Biochemist: How does this 66-residue minibinder sit on its target, the 3-phenylpropionate/trans-cinnamate dioxygenase ferredoxin subunit from Microbacteriaceae?

Starting design: PQEVMDFLGTLERRLKGKSPGAFRSLFEMLRRRFLEVYRDDPDIDEMERAIDAKYEELWYENIILN

Target: MSRMKALDLSDLVQDQATRVVLDDVPMAVVLDSEGNVHAIGDTCTHGEISLSEGFVDGDTLECWAHGSAFSLCTGKPLNLPAYEPVPVYVVEIEDGVVYIDPHVTKEIAV

Predicted complex (target, then binder):
């Protein structure tokens, strides 16, 4: 499996999520206030709501529908009603381009 | 219904401090998304009324009084 171009780094807006679909895998890609780029699964685990339509606060992404926030670093929900994590993808940046392999997720300790 | 109550909380948190234009634009976007997601819910009319009532409350509190 190999990485795919997700988007140019310049297409990201700091503290906003951008929806990207790679190999039919939808993701929320976030440039945080510290300049870090994160990619998490785009589907809120409480309901089938697009997380990229939500709100970025620091290193969290809050679903607009029910107010569950997910850690961008771990994918874990910080508050109910969501209780299951979303996948977190490995992000590589090279020459101003964001690359993600949609089949490679970060290992998150339980 | 609990779904709309959570959404009303999100509106209150996210519309606070917005300029009048940003306030209206964000509300209209979130309202459209909510109603589309719950379009087949039997309580949709009640939820829509609650959403619109919350908007008027928040508009008065955040825009009119300021």
């Amino acid at each position: 499996m190999s990485r795919m171009k997700a988007l140019d780094l310049s297409d990201l807006v700091q503290d906003q999520a951008t929806r990207v679909v790679l190999d039919d895998v939808p993701m929320a890609v976030v440039l945080d206030s510290e300049g870090n780029v994160h990619a998490i699964g785009d589907t809120c685990t409480h309901g089938e709501i697009s997380l990229s339509e939500g709100f970025v606060d620091g290193d969290t992404l809050e679903c607009w529908a029910h107010g569950s926030a997910f850690s961008l670093c771990t994918g874990k929900p910080l508050n109910l009603p969501a209780y299951e994590p979303v996948p977190v993808y490995v992000v590589e940046i090279e020459d101003g381009v964001v690359y993600i392999d949609p089949h490679v997720t970060k290992e998150i300790a339980v | 219904p609990q779904e709309v109550m959570d959404f009303l909380g999100t509106l209150e948190r996210r519309l606070k401090g917005k300029s009048p234009g940003a306030f209206r634009s964000l509300f209209e976007m979130l309202r459209r998304r909510f109603l589309e997601v719950y379009r087949d819910d039997p309580d949709i009319d009640e939820m829509e009324r609650a959403i619109d009532a919350k908007y008027e409350e928040l508009w008065y509190e955040n825009i009119i009084l300021n």

Structural biologist: Two helices meet the target around its loop residue Trp64, which touches the binder's Phe7, Thr10, Leu30, Arg33, Phe34 and Val37. Other contacts reach the target's His66, Phe55, Ile49 and acidic side chains. The structures are computed, so every binding effect is a prediction, not a measurement.

Biochemist: In helix 1, binder Arg14 rests on target Phe55 and forms salt bridges with Asp57 and Glu62. Is R14K beneficial, detrimental or neutral?

Structural biologist: Detrimental, by prediction, so the starting design remains the incumbent, our best so far. The variant cannot be placed reliably on the target. Lysine keeps the charge, but probably cannot span both carboxylates as arginine's broad guanidinium group does.

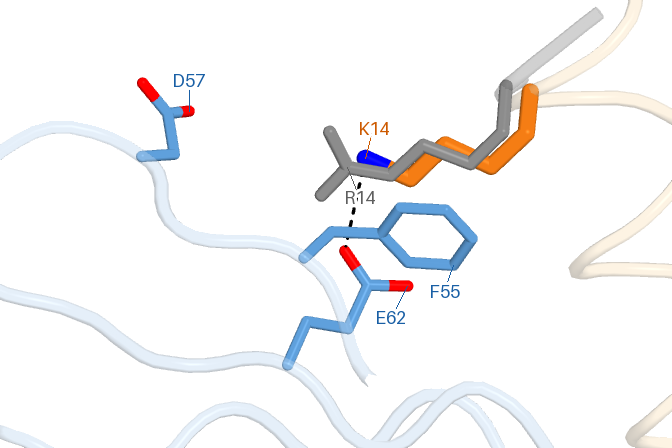
R14K, with the old side chain in gray, the new one in orange, and target Phe55, Asp57 and Glu62 in blue. In every panel, a dashed line is a polar contact in that particular model; the text follows the consensus of the predictions, so the two can differ.

Biochemist: Binder Leu26, in helix 2, also touches target Phe55. Is L26E a poorer binder than the incumbent?

Structural biologist: Yes, it is predicted to be poorer, and Leu26 stays. No dependable binding arrangement emerges. A carboxylate is costly to strip of water and likely suits that aromatic surface badly.

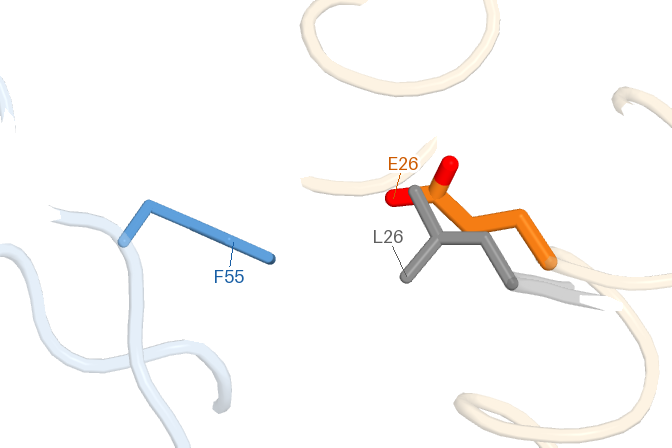
L26E beside target Phe55.

Biochemist: Binder Asp6, in helix 1, lies against target His66. Does D6L give the target a stronger partner?

Structural biologist: Yes, a stronger predicted partner, and it becomes the incumbent. Leu6 keeps the His66 contact and also reaches target Pro81. A nonpolar side chain plausibly covers these loop rings better than a short, charged one.

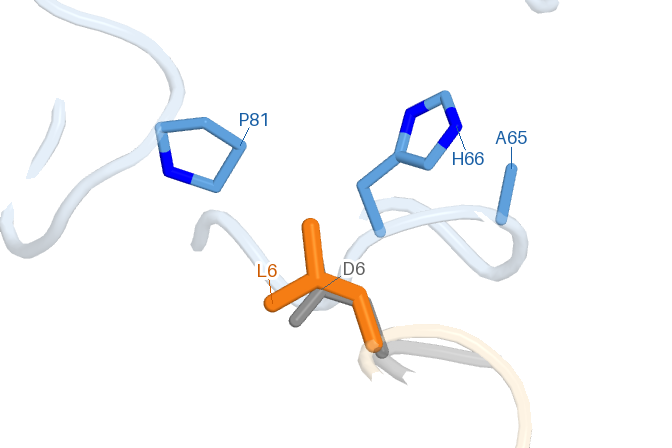
D6L with target Ala65, His66 and Pro81.

Biochemist: Binder Pro20, in helix 2, has no consistent target contact. Which binds more tightly, P20A or the incumbent?

Structural biologist: Neither; their predictions look equivalent, so Pro20 stays. Alanine makes no lasting contact either, which suggests that proline's rigid ring matters little to the interface here.

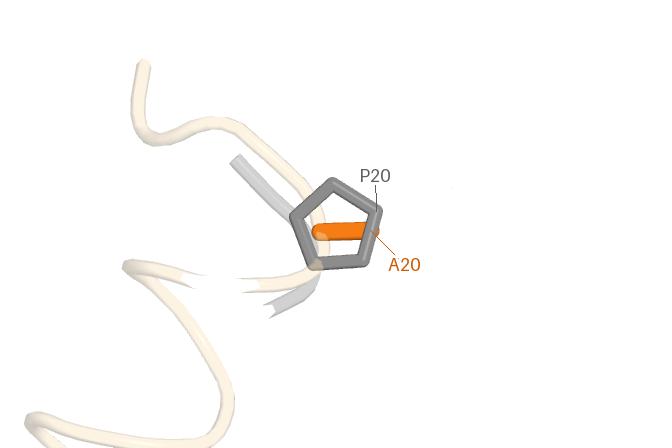
P20A, with no target residue close enough to draw.

Biochemist: R14P puts proline in place of the binder arginine that meets target Phe55, Asp57 and Glu62. Is that a better binder?

Structural biologist: No, it is modeled as poorer and is dropped. Pro14 still touches Phe55, but both salt bridges vanish. Binder Leu6 also loses target Pro81, and binder Leu26 loses Phe55, although binder Phe7 gains target Ala65 and binder Thr10 hydrogen-bonds to the backbone of target Trp64. Besides removing the charge, proline may distort helix 1, since it lacks a backbone amide hydrogen.

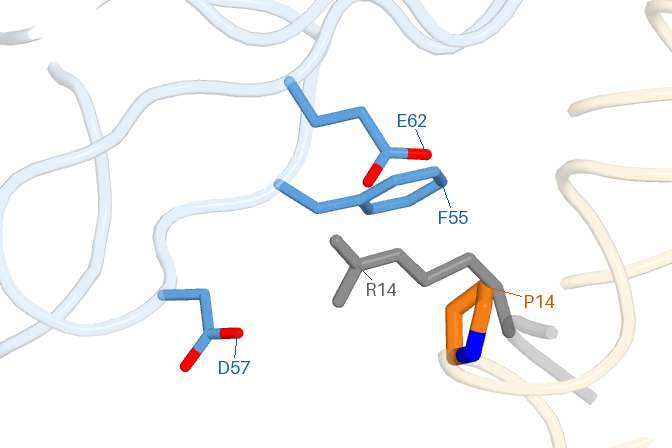
R14P with target Phe55, Asp57 and Glu62.

Biochemist: Binder Phe34, in helix 2, leans on target Trp64. Would you call F34W beneficial, detrimental or neutral?

Structural biologist: Beneficial in the predictions, so it joins D6L in the incumbent. Trp34 touches both Trp64 and His66 on the target, while binder Phe7 picks up target Ala65. The larger indole ring seems to cover more of this loop.

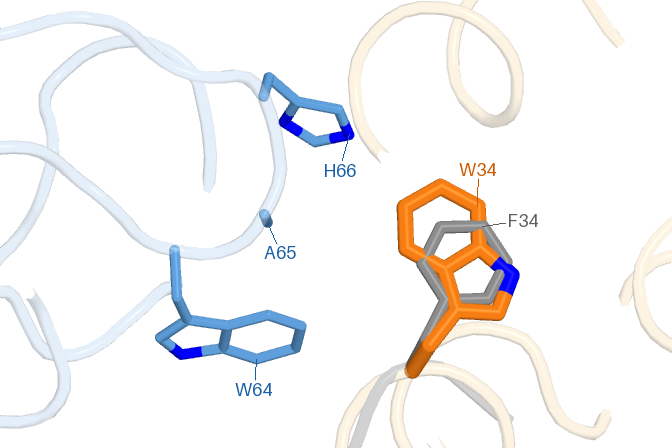
F34W beside target Trp64, Ala65 and His66.

Biochemist: Binder Thr10 meets target Trp64 from helix 1. Does T10V make a poorer binder?

Structural biologist: No, it is predicted to bind better, and the incumbent is now D6L+F34W+T10V. Val10 still touches Trp64, so no new partner explains the gain. Swapping a hydroxyl for a methyl preserves the branched shape and may avoid burying a polar group against the ring.

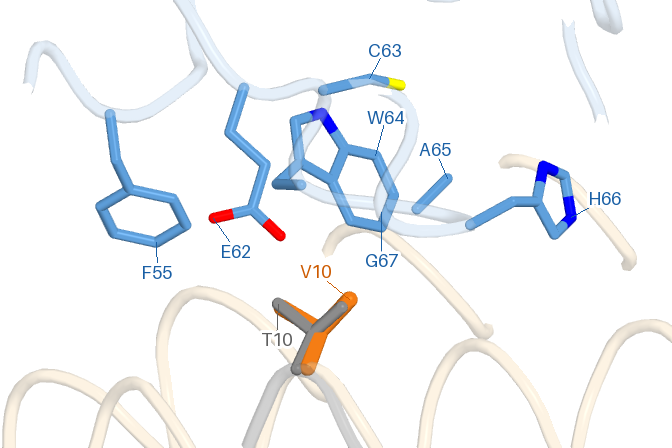
T10V with target Phe55 and the stretch from Glu62 to Gly67.

Biochemist: Binder Met29, in helix 2, makes no regular contact with the target. Between M29Q and the incumbent, which holds on more tightly?

Structural biologist: Neither, as computed, and Met29 is retained. Gln29 also has no stable partner on the target, which probably explains the tolerance. Binder Trp34 gains a contact with target Ala65, without evident benefit.

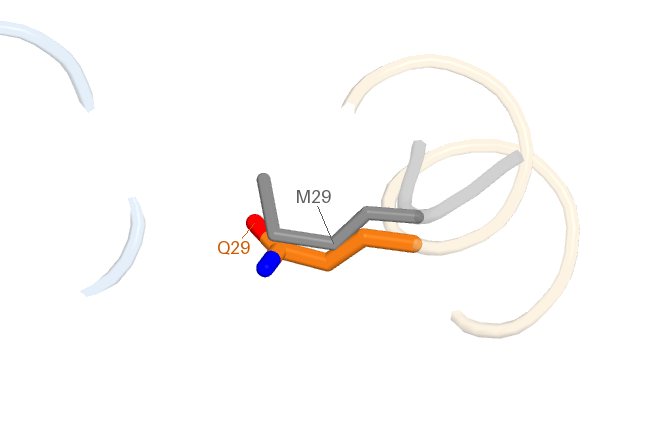
M29Q, with no target residue near enough to show.

Biochemist: Binder Phe7, in helix 1, sits against target Trp64 and Ala65. Could you tell me whether F7E makes a stronger partner?

Structural biologist: It makes a far weaker one in the predictions, so Phe7 stays. The variant has no trustworthy placement from which to read contacts. The likely cause is losing a broad aromatic surface while putting a charge into the nonpolar center of the interface.

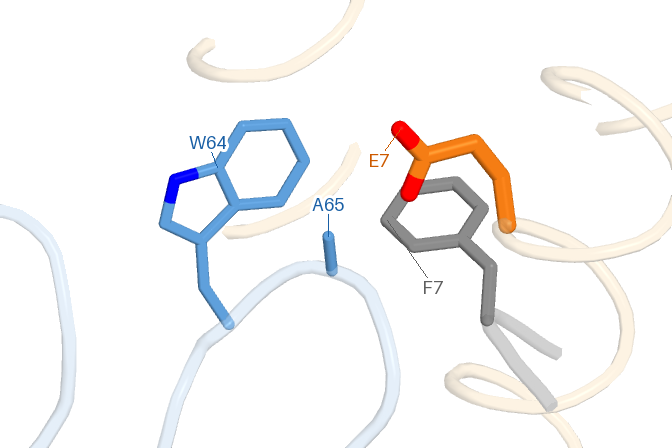
F7E with target Trp64 and Ala65.

Biochemist: Binder Leu30, in helix 2, touches both Phe55 and Trp64 on the target. Which binds more tightly, L30I or the incumbent?

Structural biologist: The incumbent, by a large predicted margin. Ile30 keeps Trp64 but loses Phe55. Elsewhere, binder Phe7 loses target Trp64, binder Trp34 loses target His66, and binder Arg33 loses its hydrogen bond to the backbone of target Glu53. Binder Val10 gains His66, and Trp34 meets target Ala65 and hydrogen-bonds to its backbone, but these do not compensate. Moving the side chain's branch nearer the backbone may shift how both helices sit.

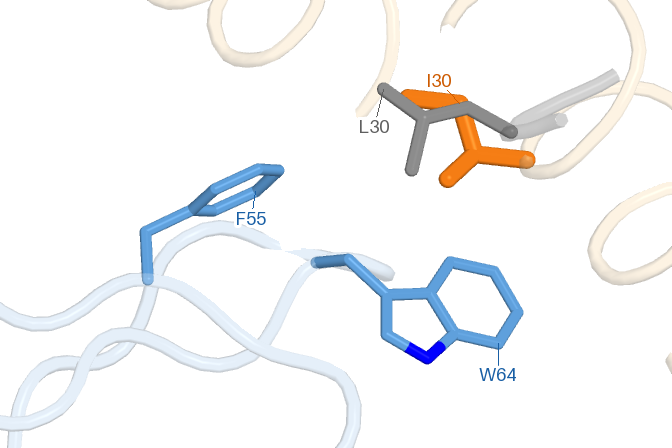
L30I with target Phe55 and Trp64.

Biochemist: Binder Arg13, in helix 1, forms a salt bridge with target Glu62. Is the R13K design a better binder?

Structural biologist: No, they are predicted to be on par, and Arg13 remains. Lys13 keeps the salt bridge. A positive charge apparently suffices here, whereas position 14 has a more elaborate set of partners.

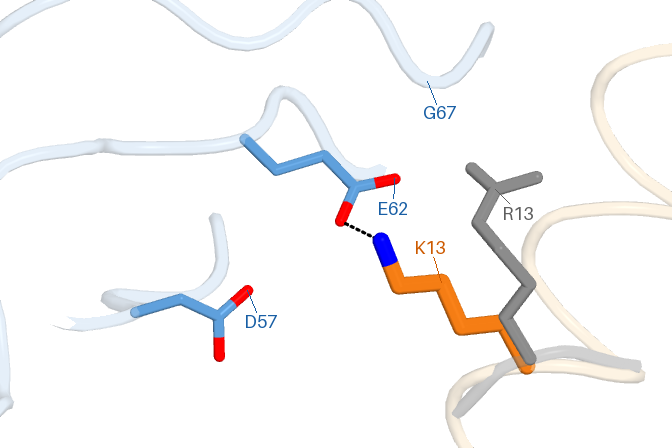
R13K near target Asp57, Glu62 and Gly67.

Biochemist: V10M lengthens the binder side chain resting on target Trp64. Is that beneficial, detrimental or neutral?

Structural biologist: Detrimental, as modeled, so Val10 is kept. Met10 touches Trp64 and additionally target Gly67. The site seems to prefer a compact nonpolar group; methionine may crowd the loop or pay a price for immobilizing its flexible chain.

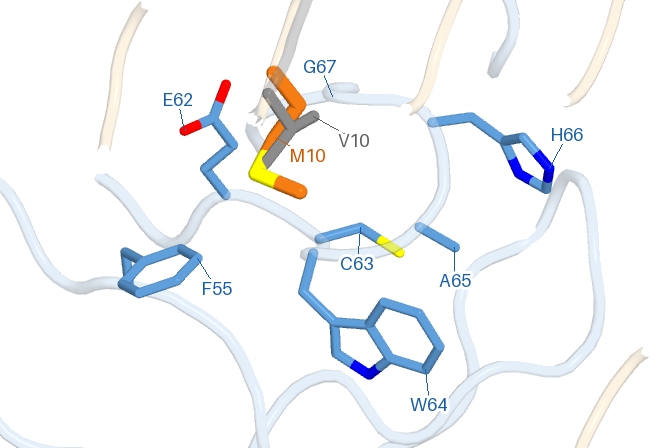
V10M with target Phe55 and residues Glu62 through Gly67.

Biochemist: L30V shortens the binder leucine that spans target Phe55 and Trp64. Is this design poorer than the incumbent?

Structural biologist: Yes, it is expected to bind less well and is set aside. Val30 retains only the Trp64 contact. Like isoleucine, valine branches at the beta carbon, and it appears unable to reach Phe55.

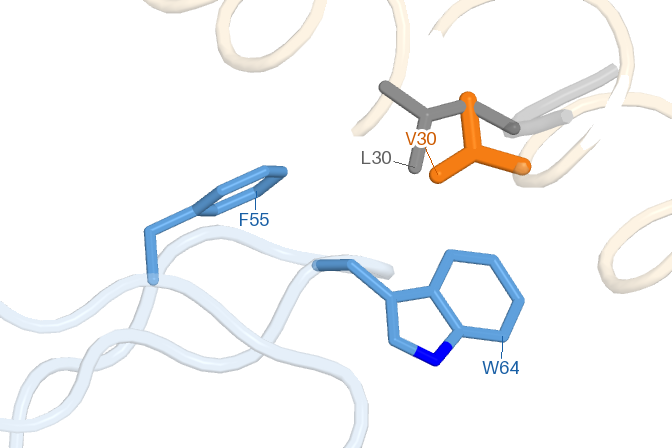
L30V beside target Phe55 and Trp64.

Biochemist: Binder Glu3, early in helix 1, lies against target His66. Does E3T offer the target a stronger partner?

Structural biologist: No, an equivalent one by prediction, so Glu3 stays. The shorter threonine only grazes His66, suggesting that this contact contributes little.

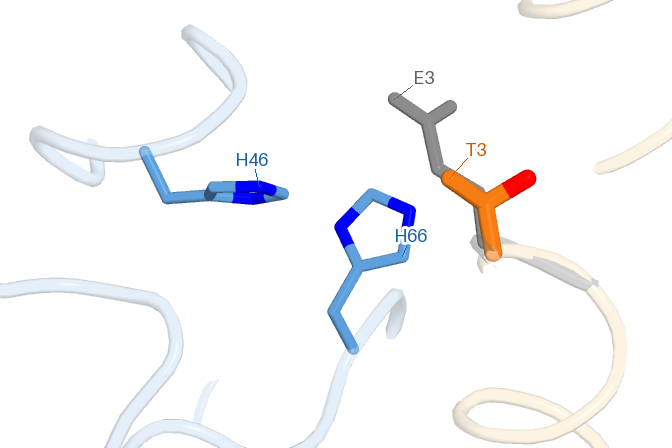
E3T near target His46 and His66.

Biochemist: Binder Tyr38, in helix 2, hydrogen-bonds to target His66. Which is the tighter binder, Y38T or the incumbent?

Structural biologist: Neither; they are computed to be about equal, and Tyr38 remains. Thr38 has no persistent target contact, while binder Trp34 gains target Ala65. The hydrogen bond may be worth little because water can replace it, or the added contact may offset its loss.

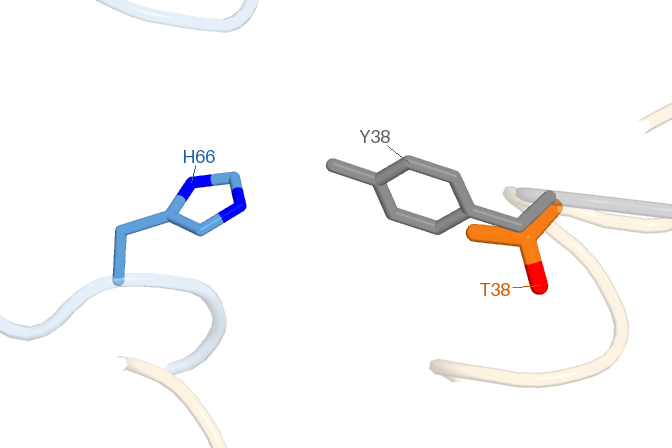
Y38T with target His66.

Biochemist: L30F puts an aromatic ring where binder Leu30 meets target Phe55 and Trp64. Is that version a better binder?

Structural biologist: No, it is predicted to be poorer, and Leu30 stays. Phe30 touches both rings, but binder Leu26 loses Phe55 and binder Arg33 loses its hydrogen bond to the backbone of target Glu53. The extra bulk probably displaces its neighbors.

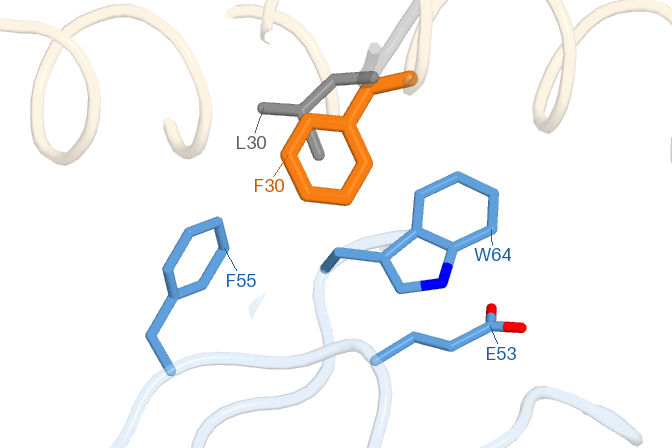
L30F with target Glu53, Phe55 and Trp64.

Biochemist: Which design is best overall?

Structural biologist: D6L+F34W+T10V, which is predicted to bind far better than the starting design and has a confidently modeled interface.

Its sequence is: PQEVMLFLGVLERRLKGKSPGAFRSLFEMLRRRWLEVYRDDPDIDEMERAIDAKYEELWYENIILN

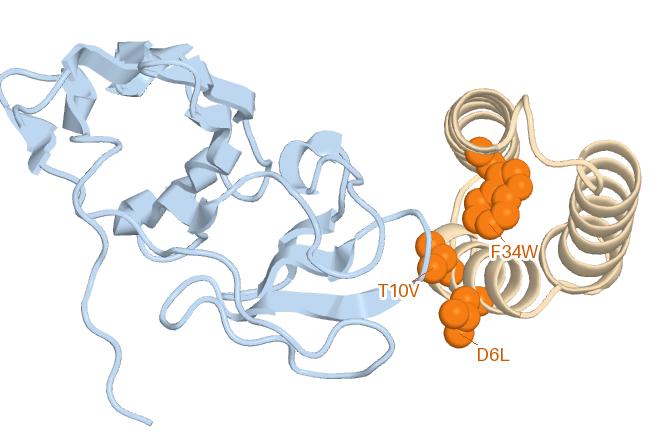
The whole final complex, with the target in pale blue, the binder in pale orange, and binder Leu6, Val10 and Trp34 as orange spheres.

Biochemist: What does this target want from a binder?

Structural biologist: The predictions favor a closely fitted nonpolar surface over the target's loop from Trp64 to His66. On the binder, that means aromatic Phe7, compact Val10, broad Trp34, and Leu6 extending to target Pro81. Position 30 favors leucine, which spans target Phe55 and Trp64, with binder Leu26 also covering Phe55.

Among the charged contacts, they favor binder Arg14 pairing with target Asp57 and Glu62, while position 13 accepts arginine or lysine. Binder Arg33 meets target Glu53 and binder Val37 meets target Ile49, both also touching Trp64, though no mutation tests their importance. Binder positions 3, 20, 29 and 38 tolerate the replacements tried.

The predictions argue against acidic residues at binder positions 7 and 26, lysine or proline at 14, methionine at 10, and beta-branched residues or phenylalanine at 30. Around the target's aromatic rings, being hydrophobic appears insufficient unless the shape also fits.